# Shaping a nanobody against a GPP34 family phosphoprotein

The binder covers one face of a target helix, where small hydrophobic side chains give way to charged and polar ones, along with a neighboring helix end and loop and the target's C-terminal tail. The target is a GPP34 family phosphoprotein from Mycobacteriaceae, possibly a single domain of it, and the binder is a 122-residue nanobody. All structures and outcomes here are computed, and none of the binders has been made or tested.

Target sequence: MSRRAAETLRGGTCVGTAPASLRSPLSVPPHTDTPKLDPNLDLVCALLWNGDPAVLAHVADDDLDAPADRIVGVIRWMHRTGRIITPVTVGDELLRQVPQVGRSGCGPVTSVLAALREASTRGVCPEAARDLACAVVARSLRRRIETASVAMQSAAWAQPEADLAPMVAQIAVSVADCAHRLAVLRGEADG

Starting nanobody: QVQLVESGGGVVQAGGSLRLSCAASGSTFIAIRIAWYRQAPGNVRRLVAAINRISSLANYEDSVRGRFTISRDNAENTVSLQMNSLKPEDTAIYYCNVLYLDLEILKLEESWGQGTQVTVSS

This is the structural model for those sequences.
Amino acid sequence: MSRRAAETLRGGTCVGTAPASLRSPLSVPPHTDTPKLDPNLDLVCALLWNGDPAVLAHVADDDLDAPADRIVGVIRWMHRTGRIITPVTVGDELLRQVPQVGRSGCGPVTSVLAALREASTRGVCPEAARDLACAVVARSLRRRIETASVAMQSAAWAQPEADLAPMVAQIAVSVADCAHRLAVLRGEADG
Amino acid sequence: QVQLVESGGGVVQAGGSLRLSCAASGSTFIAIRIAWYRQAPGNVRRLVAAINRISSLANYEDSVRGRFTISRDNAENTVSLQMNSLKPEDTAIYYCNVLYLDLEILKLEESWGQGTQVTVSS
């Protein structure tokens, strides 16, 4: 049921209707059938179509990029408060909670709603929510390590000696927290 | 090594409430994950609630969701478990668990408390 439902959703809004000035038809693969690896929006898609929102206990807001982080935050709140999660109800809640800039769709709410629309049509199987949460957190772990390496390289000869060990400790905590959450999602640790 | 001391256990009537606390002492440390487990007689120790320090994400066993709340005290190195609408099946020894970085040796460690008994009478 759910995998077939996700597959049938691909066609309605995926036809590459971006403005012509934003597309380059000669230099890109077909614009609607080029697979992009976007675990953030794939996770949102799975959750919108009855993927298990309990996985969000292990996905932090800063594991996600804007605007997906905003959408997941609303979904997490809706799950915590016992609300039913669908594309329409999430959209209504985003309109209620997210500050608007202008009434005709200028500002943050418009970009978040556009991302919600894109996510809802990506054709992701709802049963994939846990695997997609793993992908999100695994990418986040790598990003935290990459960011830490840049920070440590910069700090090694620029920061006072007394600040070096505390900085490494903070990095270790951030990485260990993220790694633990990934292990929980994979069934390798208690959550 | 970090030492953990649980408090707040006791005997309460069904439908009542208790608040458990876990206080840490010993080495200087940073907590990564703090959790409450429970063990009923004849059963294995099971996770009840956990909270991650950095992400502030809380997770609960299904049977306690909506009734129990795990929280941290920012001013103290303590974590609490508020238990409302208690049922006889909540009767167990409750254990505090911490995954932490020990700042004196820069090593990830795990500590357990000795446990506190919670008994819910019908």

Numbering is sequential along each chain and follows no antibody scheme. Each variant is built on, and compared with, the best design so far, called the working design.

## 1. N59D

Binder N59, in CDR2, rests against target A57, H58 and G191 and hydrogen-bonds to the G191 backbone. Does N59D leave predicted binding intact?

No, it impairs it severely, and no reliable binding pose emerges. Aspartate cannot donate a side-chain hydrogen bond, and its charge may be repelled by the target's acidic tail.

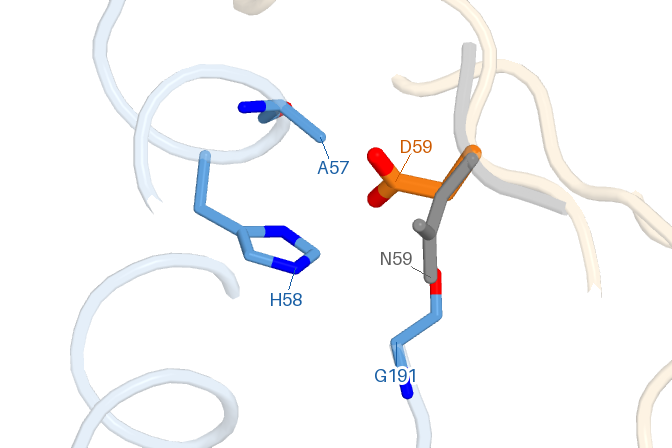
N59D laid onto the earlier design's pose, with the old side chain gray, the new one orange, and target A57, H58 and G191 blue. Only one of the repeated predictions is pictured each time, with dashes for its possible hydrogen bonds; some don't hold up in repeat predictions, and the text doesn't count them.

## 2. I30M+N52D

Binder I30, in CDR1, touches target V173, while binder N52, in CDR2, touches target R181. Is I30M+N52D a help, a hindrance or neither?

It is predicted to be a major hindrance, leaving the pose uncertain. Aspartate may sit badly near target D177, but neither replacement can be blamed separately.

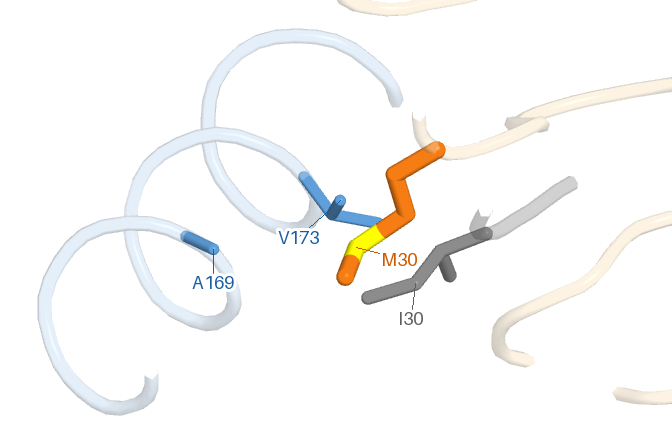
I30M with target A169 and V173.

## 3. N59S

Serine shortens binder N59, which meets target A57, H58 and G191. Is the N59S variant expected to bind better than the working design?

No, they are on par, so N59 stays. Serine gives up the packing but keeps the hydrogen bond to the target G191 backbone, suggesting that the bond is what matters more.

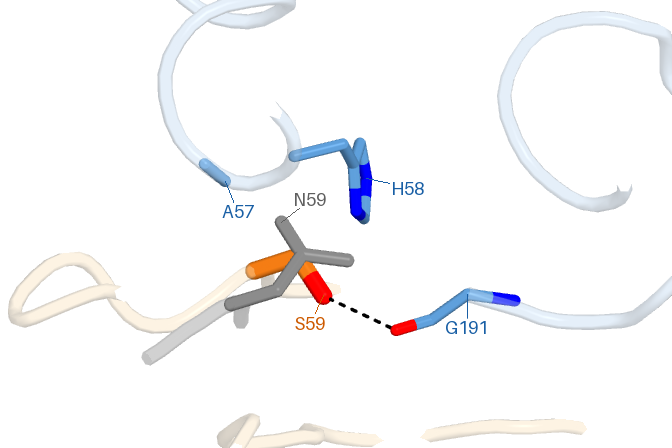
N59S with target A57, H58 and G191.

## 4. N59W

Tryptophan puts a large ring system where binder N59 lies among target A57, H58 and G191. Is predicted binding lower or higher after N59W?

Much lower, with no dependable pose. Since serine is tolerated and aspartate is not, the site probably needs a hydrogen-bond donor that is also small.

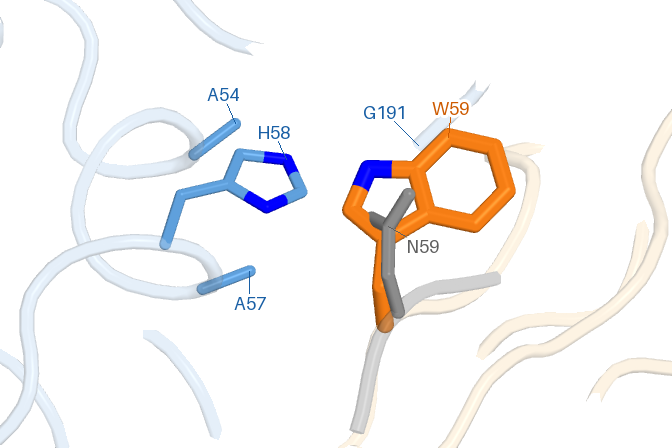
N59W with target A54, A57, H58 and G191.

## 5. R33L

Binder R33, in CDR1, lies against target H180 and hydrogen-bonds both to it and to the backbone of target D190. Would the R33L variant bind less well than the working design?

Yes, far less well in the prediction, and its placement is uncertain. Leucine likely lacks the reach and polar groups needed to link the target's helix and tail.

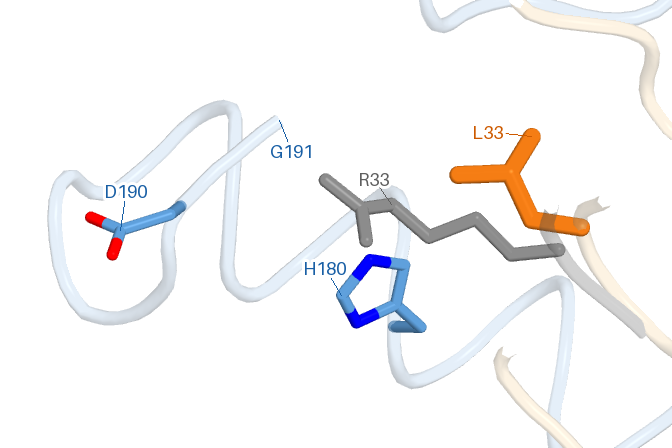
R33L with target H180, D190 and G191.

## 6. R33W

An aromatic side chain now takes the place of binder R33, beside target H180 and D190. True or false: R33W strengthens predicted binding?

False; it becomes much weaker, and no clear pose appears. Tryptophan can stack with histidine, but its rigid rings apparently cannot stand in for arginine's flexible chain and charged tip.

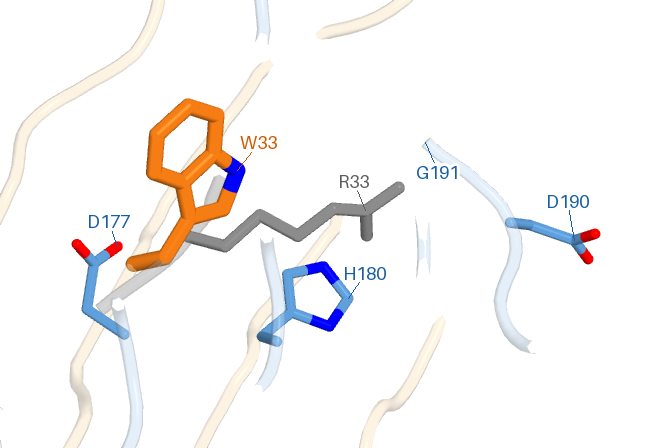
R33W with target D177, H180, D190 and G191.

## 7. L57Y+L101G

Binder L57, in CDR2, nestles against target A57, H58, V59 and A60. Binder L101, in CDR3, touches target V173. Does L57Y+L101G leave binding intact?

No, modelled binding falls sharply, without a trustworthy pose. Tyrosine may crowd the target loop, while glycine removes a hydrophobic side chain and may loosen CDR3. Either or both could be responsible.

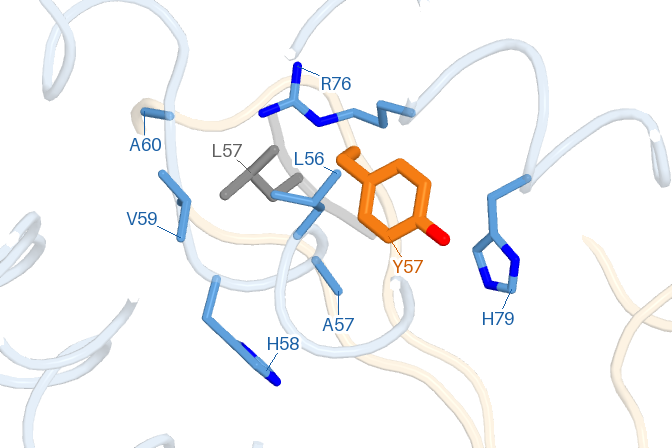
L57Y laid onto the earlier design's pose, with target L56, A57, H58, V59, A60, R76 and H79.

## 8. R33D+L106V

Binder R33 links target H180 and D190, whereas binder L106, in CDR3, has no consistent contact with the target. What is the verdict on R33D+L106V: help, hindrance or neither?

A large predicted hindrance, with the pose unresolved. The replacements are not separated, but the earlier variants at position 33 make R33D the likelier cause, especially as it brings negative charge near target D190.

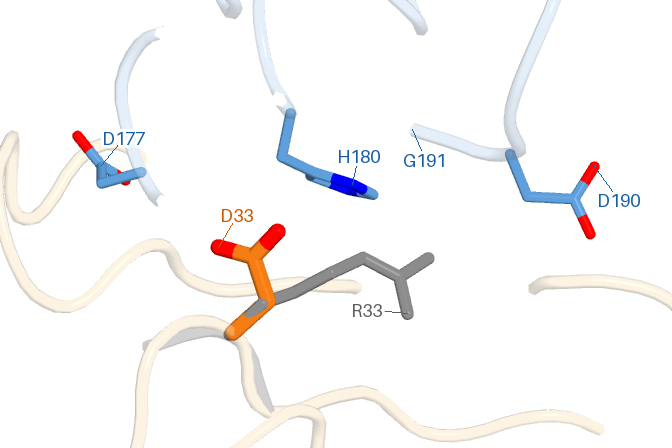
R33D laid onto the earlier design's pose, with target D177, H180, D190 and G191.

## 9. A58E

Binder A58, in CDR2, only grazes target A57. Is the A58E variant a better binder than the working design?

Yes, it is predicted to be better, and it becomes the working design. The glutamate brushes target A57 and R80. Attraction to that arginine is plausible, although such faint contacts do not establish the reason.

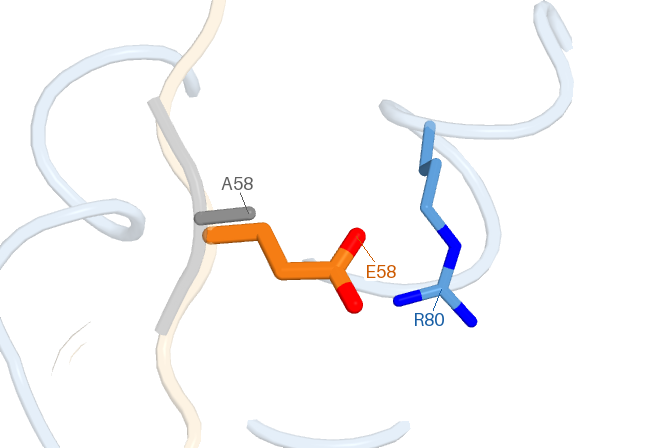
A58E with target R80.

## 10. I30L+I54V

Binder I30 touches target V173, and binder I54, in CDR2, touches target V173 and D177. Is computed binding lower or higher after I30L+I54V?

Higher, and both replacements join A58E in the working design. L30 reaches target A169 as well as V173, and V54 keeps the old partners, although binder I32 loses touch with V173. Leucine's different branching may fit the helix better, but the gain belongs to the pair.

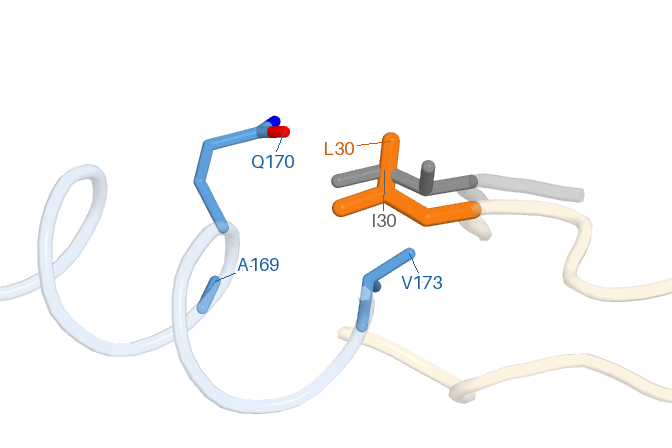
I30L with target A169, Q170 and V173.

## 11. N52Y

In the working design, binder N52 touches target R181 and hydrogen-bonds to target D177. Would the N52Y variant bind less well?

No, it is predicted to bind better, and N52Y is carried forward. Tyrosine fits against target H58, D177, H180 and R181 and hydrogen-bonds to H180. Elsewhere, binder I32 regains target V173, binder R53 hydrogen-bonds to target Q170, and the binder V54 backbone bonds to target D177. The ring probably fills the space between the helix and H58, steadying its neighbors.

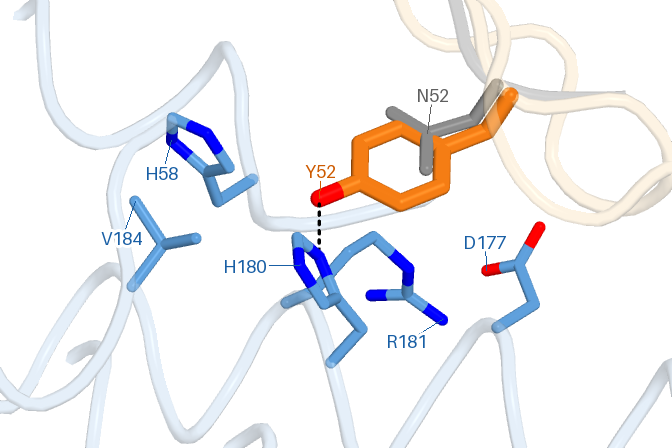
N52Y with target H58, D177, H180, R181 and V184.

## 12. I32V+I105N

Binder I32, in CDR1, lies on target V173, A176 and D177, while binder I105, in CDR3, has no lasting target partner. True or false: I32V+I105N strengthens binding?

False; predicted binding is essentially unchanged, and neither replacement is kept. V32 reaches the same target residues and N105 still makes no regular contact, which probably explains the tie.

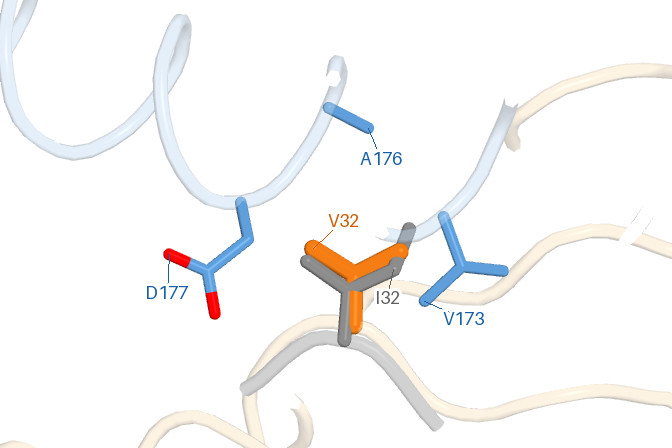
I32V with target V173, A176 and D177.

## 13. Y52T

Binder Y52 spans target H58, D177, H180 and R181. Threonine also carries a hydroxyl, on a shorter side chain. Does Y52T leave predicted binding intact?

No, it impairs it, so Y52 stays. Threonine touches only target R181. Binder R53 also loses its bond to target Q170, and binder L101 its contact with target A169. A hydroxyl seems insufficient without the ring's reach.

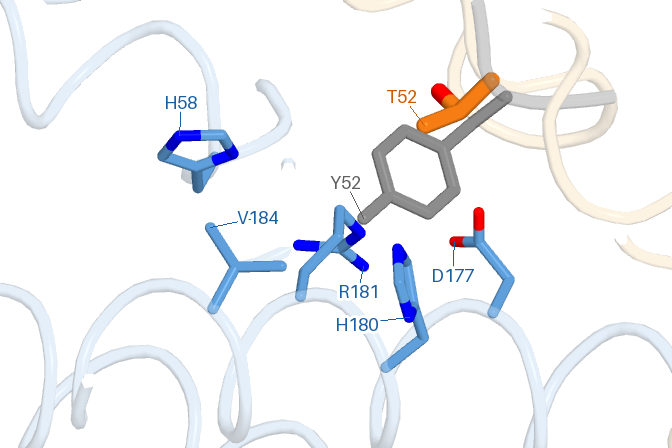
Y52T with target H58, D177, H180, R181 and V184.

## 14. Y52V

Valine puts a compact hydrophobic group where binder Y52 reaches target H58 and bonds to target H180. Does Y52V help, hinder or do neither?

It greatly hinders predicted binding and is dropped. Valine touches target D177 and R181 but misses H58 and H180. Binder R53 and S55 lose hydrogen bonds to target Q170 and D177, respectively, and binder V54 leaves target S174. Losing the ring likely unsettles CDR2, though the contacts do not fully explain why the cost is larger than with threonine.

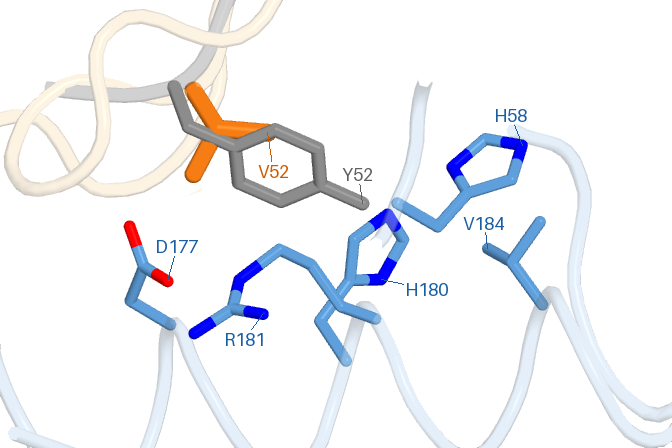
Y52V with target H58, D177, H180, R181 and V184.

## 15. L57V

Binder L57 now touches target A57 through A60, plus R76 and R181. Is the L57V variant expected to bind better than the working design?

No, it is predicted to be poorer, and L57 stays. Valine keeps only target A60 and R181. Binder Y37 also loses its packing against target D190, and binder R53 its bond to target Q170. Valine appears too short to fill this site.

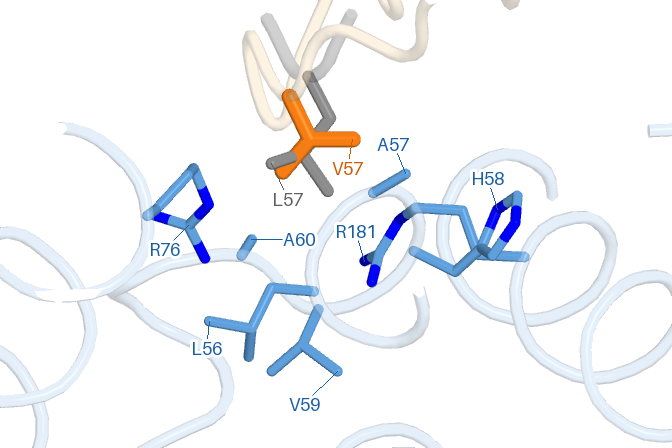
L57V with target L56, A57, H58, V59, A60, R76 and R181.

## The resulting design

The best design overall carries I30L+N52Y+I54V+A58E. It is predicted to bind far better than the starting nanobody, with a confidently modelled interface.

Final sequence: QVQLVESGGGVVQAGGSLRLSCAASGSTFLAIRIAWYRQAPGNVRRLVAAIYRVSSLENYEDSVRGRFTISRDNAENTVSLQMNSLKPEDTAIYYCNVLYLDLEILKLEESWGQGTQVTVSS

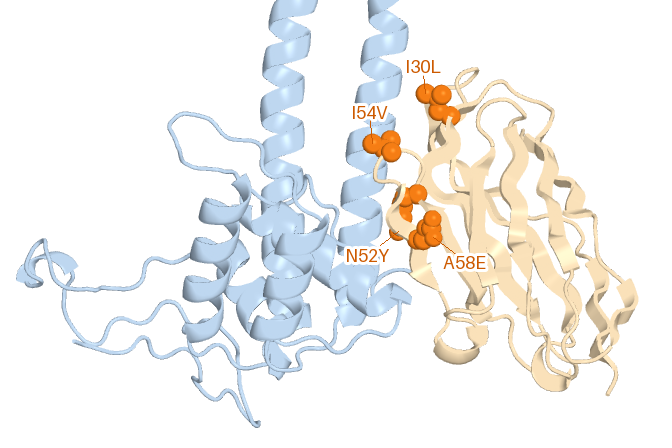
The final complex, with the target pale blue, the binder pale orange, and side chains that differ from the start as orange spheres.

## What this target wants from a binder

The predictions favor an interface carried by CDR1 and CDR2. Binder position 33 suits arginine, linking target H180 to the D190 backbone, and position 52 suits tyrosine, spanning target H58 and the helix around H180. Binder position 57 prefers leucine's reach along the target loop, while position 59 takes a small, neutral hydrogen-bond donor, asparagine or serine, for target G191.

Around this core, the predictions favor glutamate at binder position 58 and the pair L30 and V54 over target V173. Valine at binder position 32 and asparagine at 105 are tolerated together.

They argue against giving up binder R33, placing an acid or a bulky ring at 59, and shrinking 52 or 57 to a short, branched side chain. I30M+N52D and L57Y+L101G are also disfavored, though that evidence applies only to the pairs.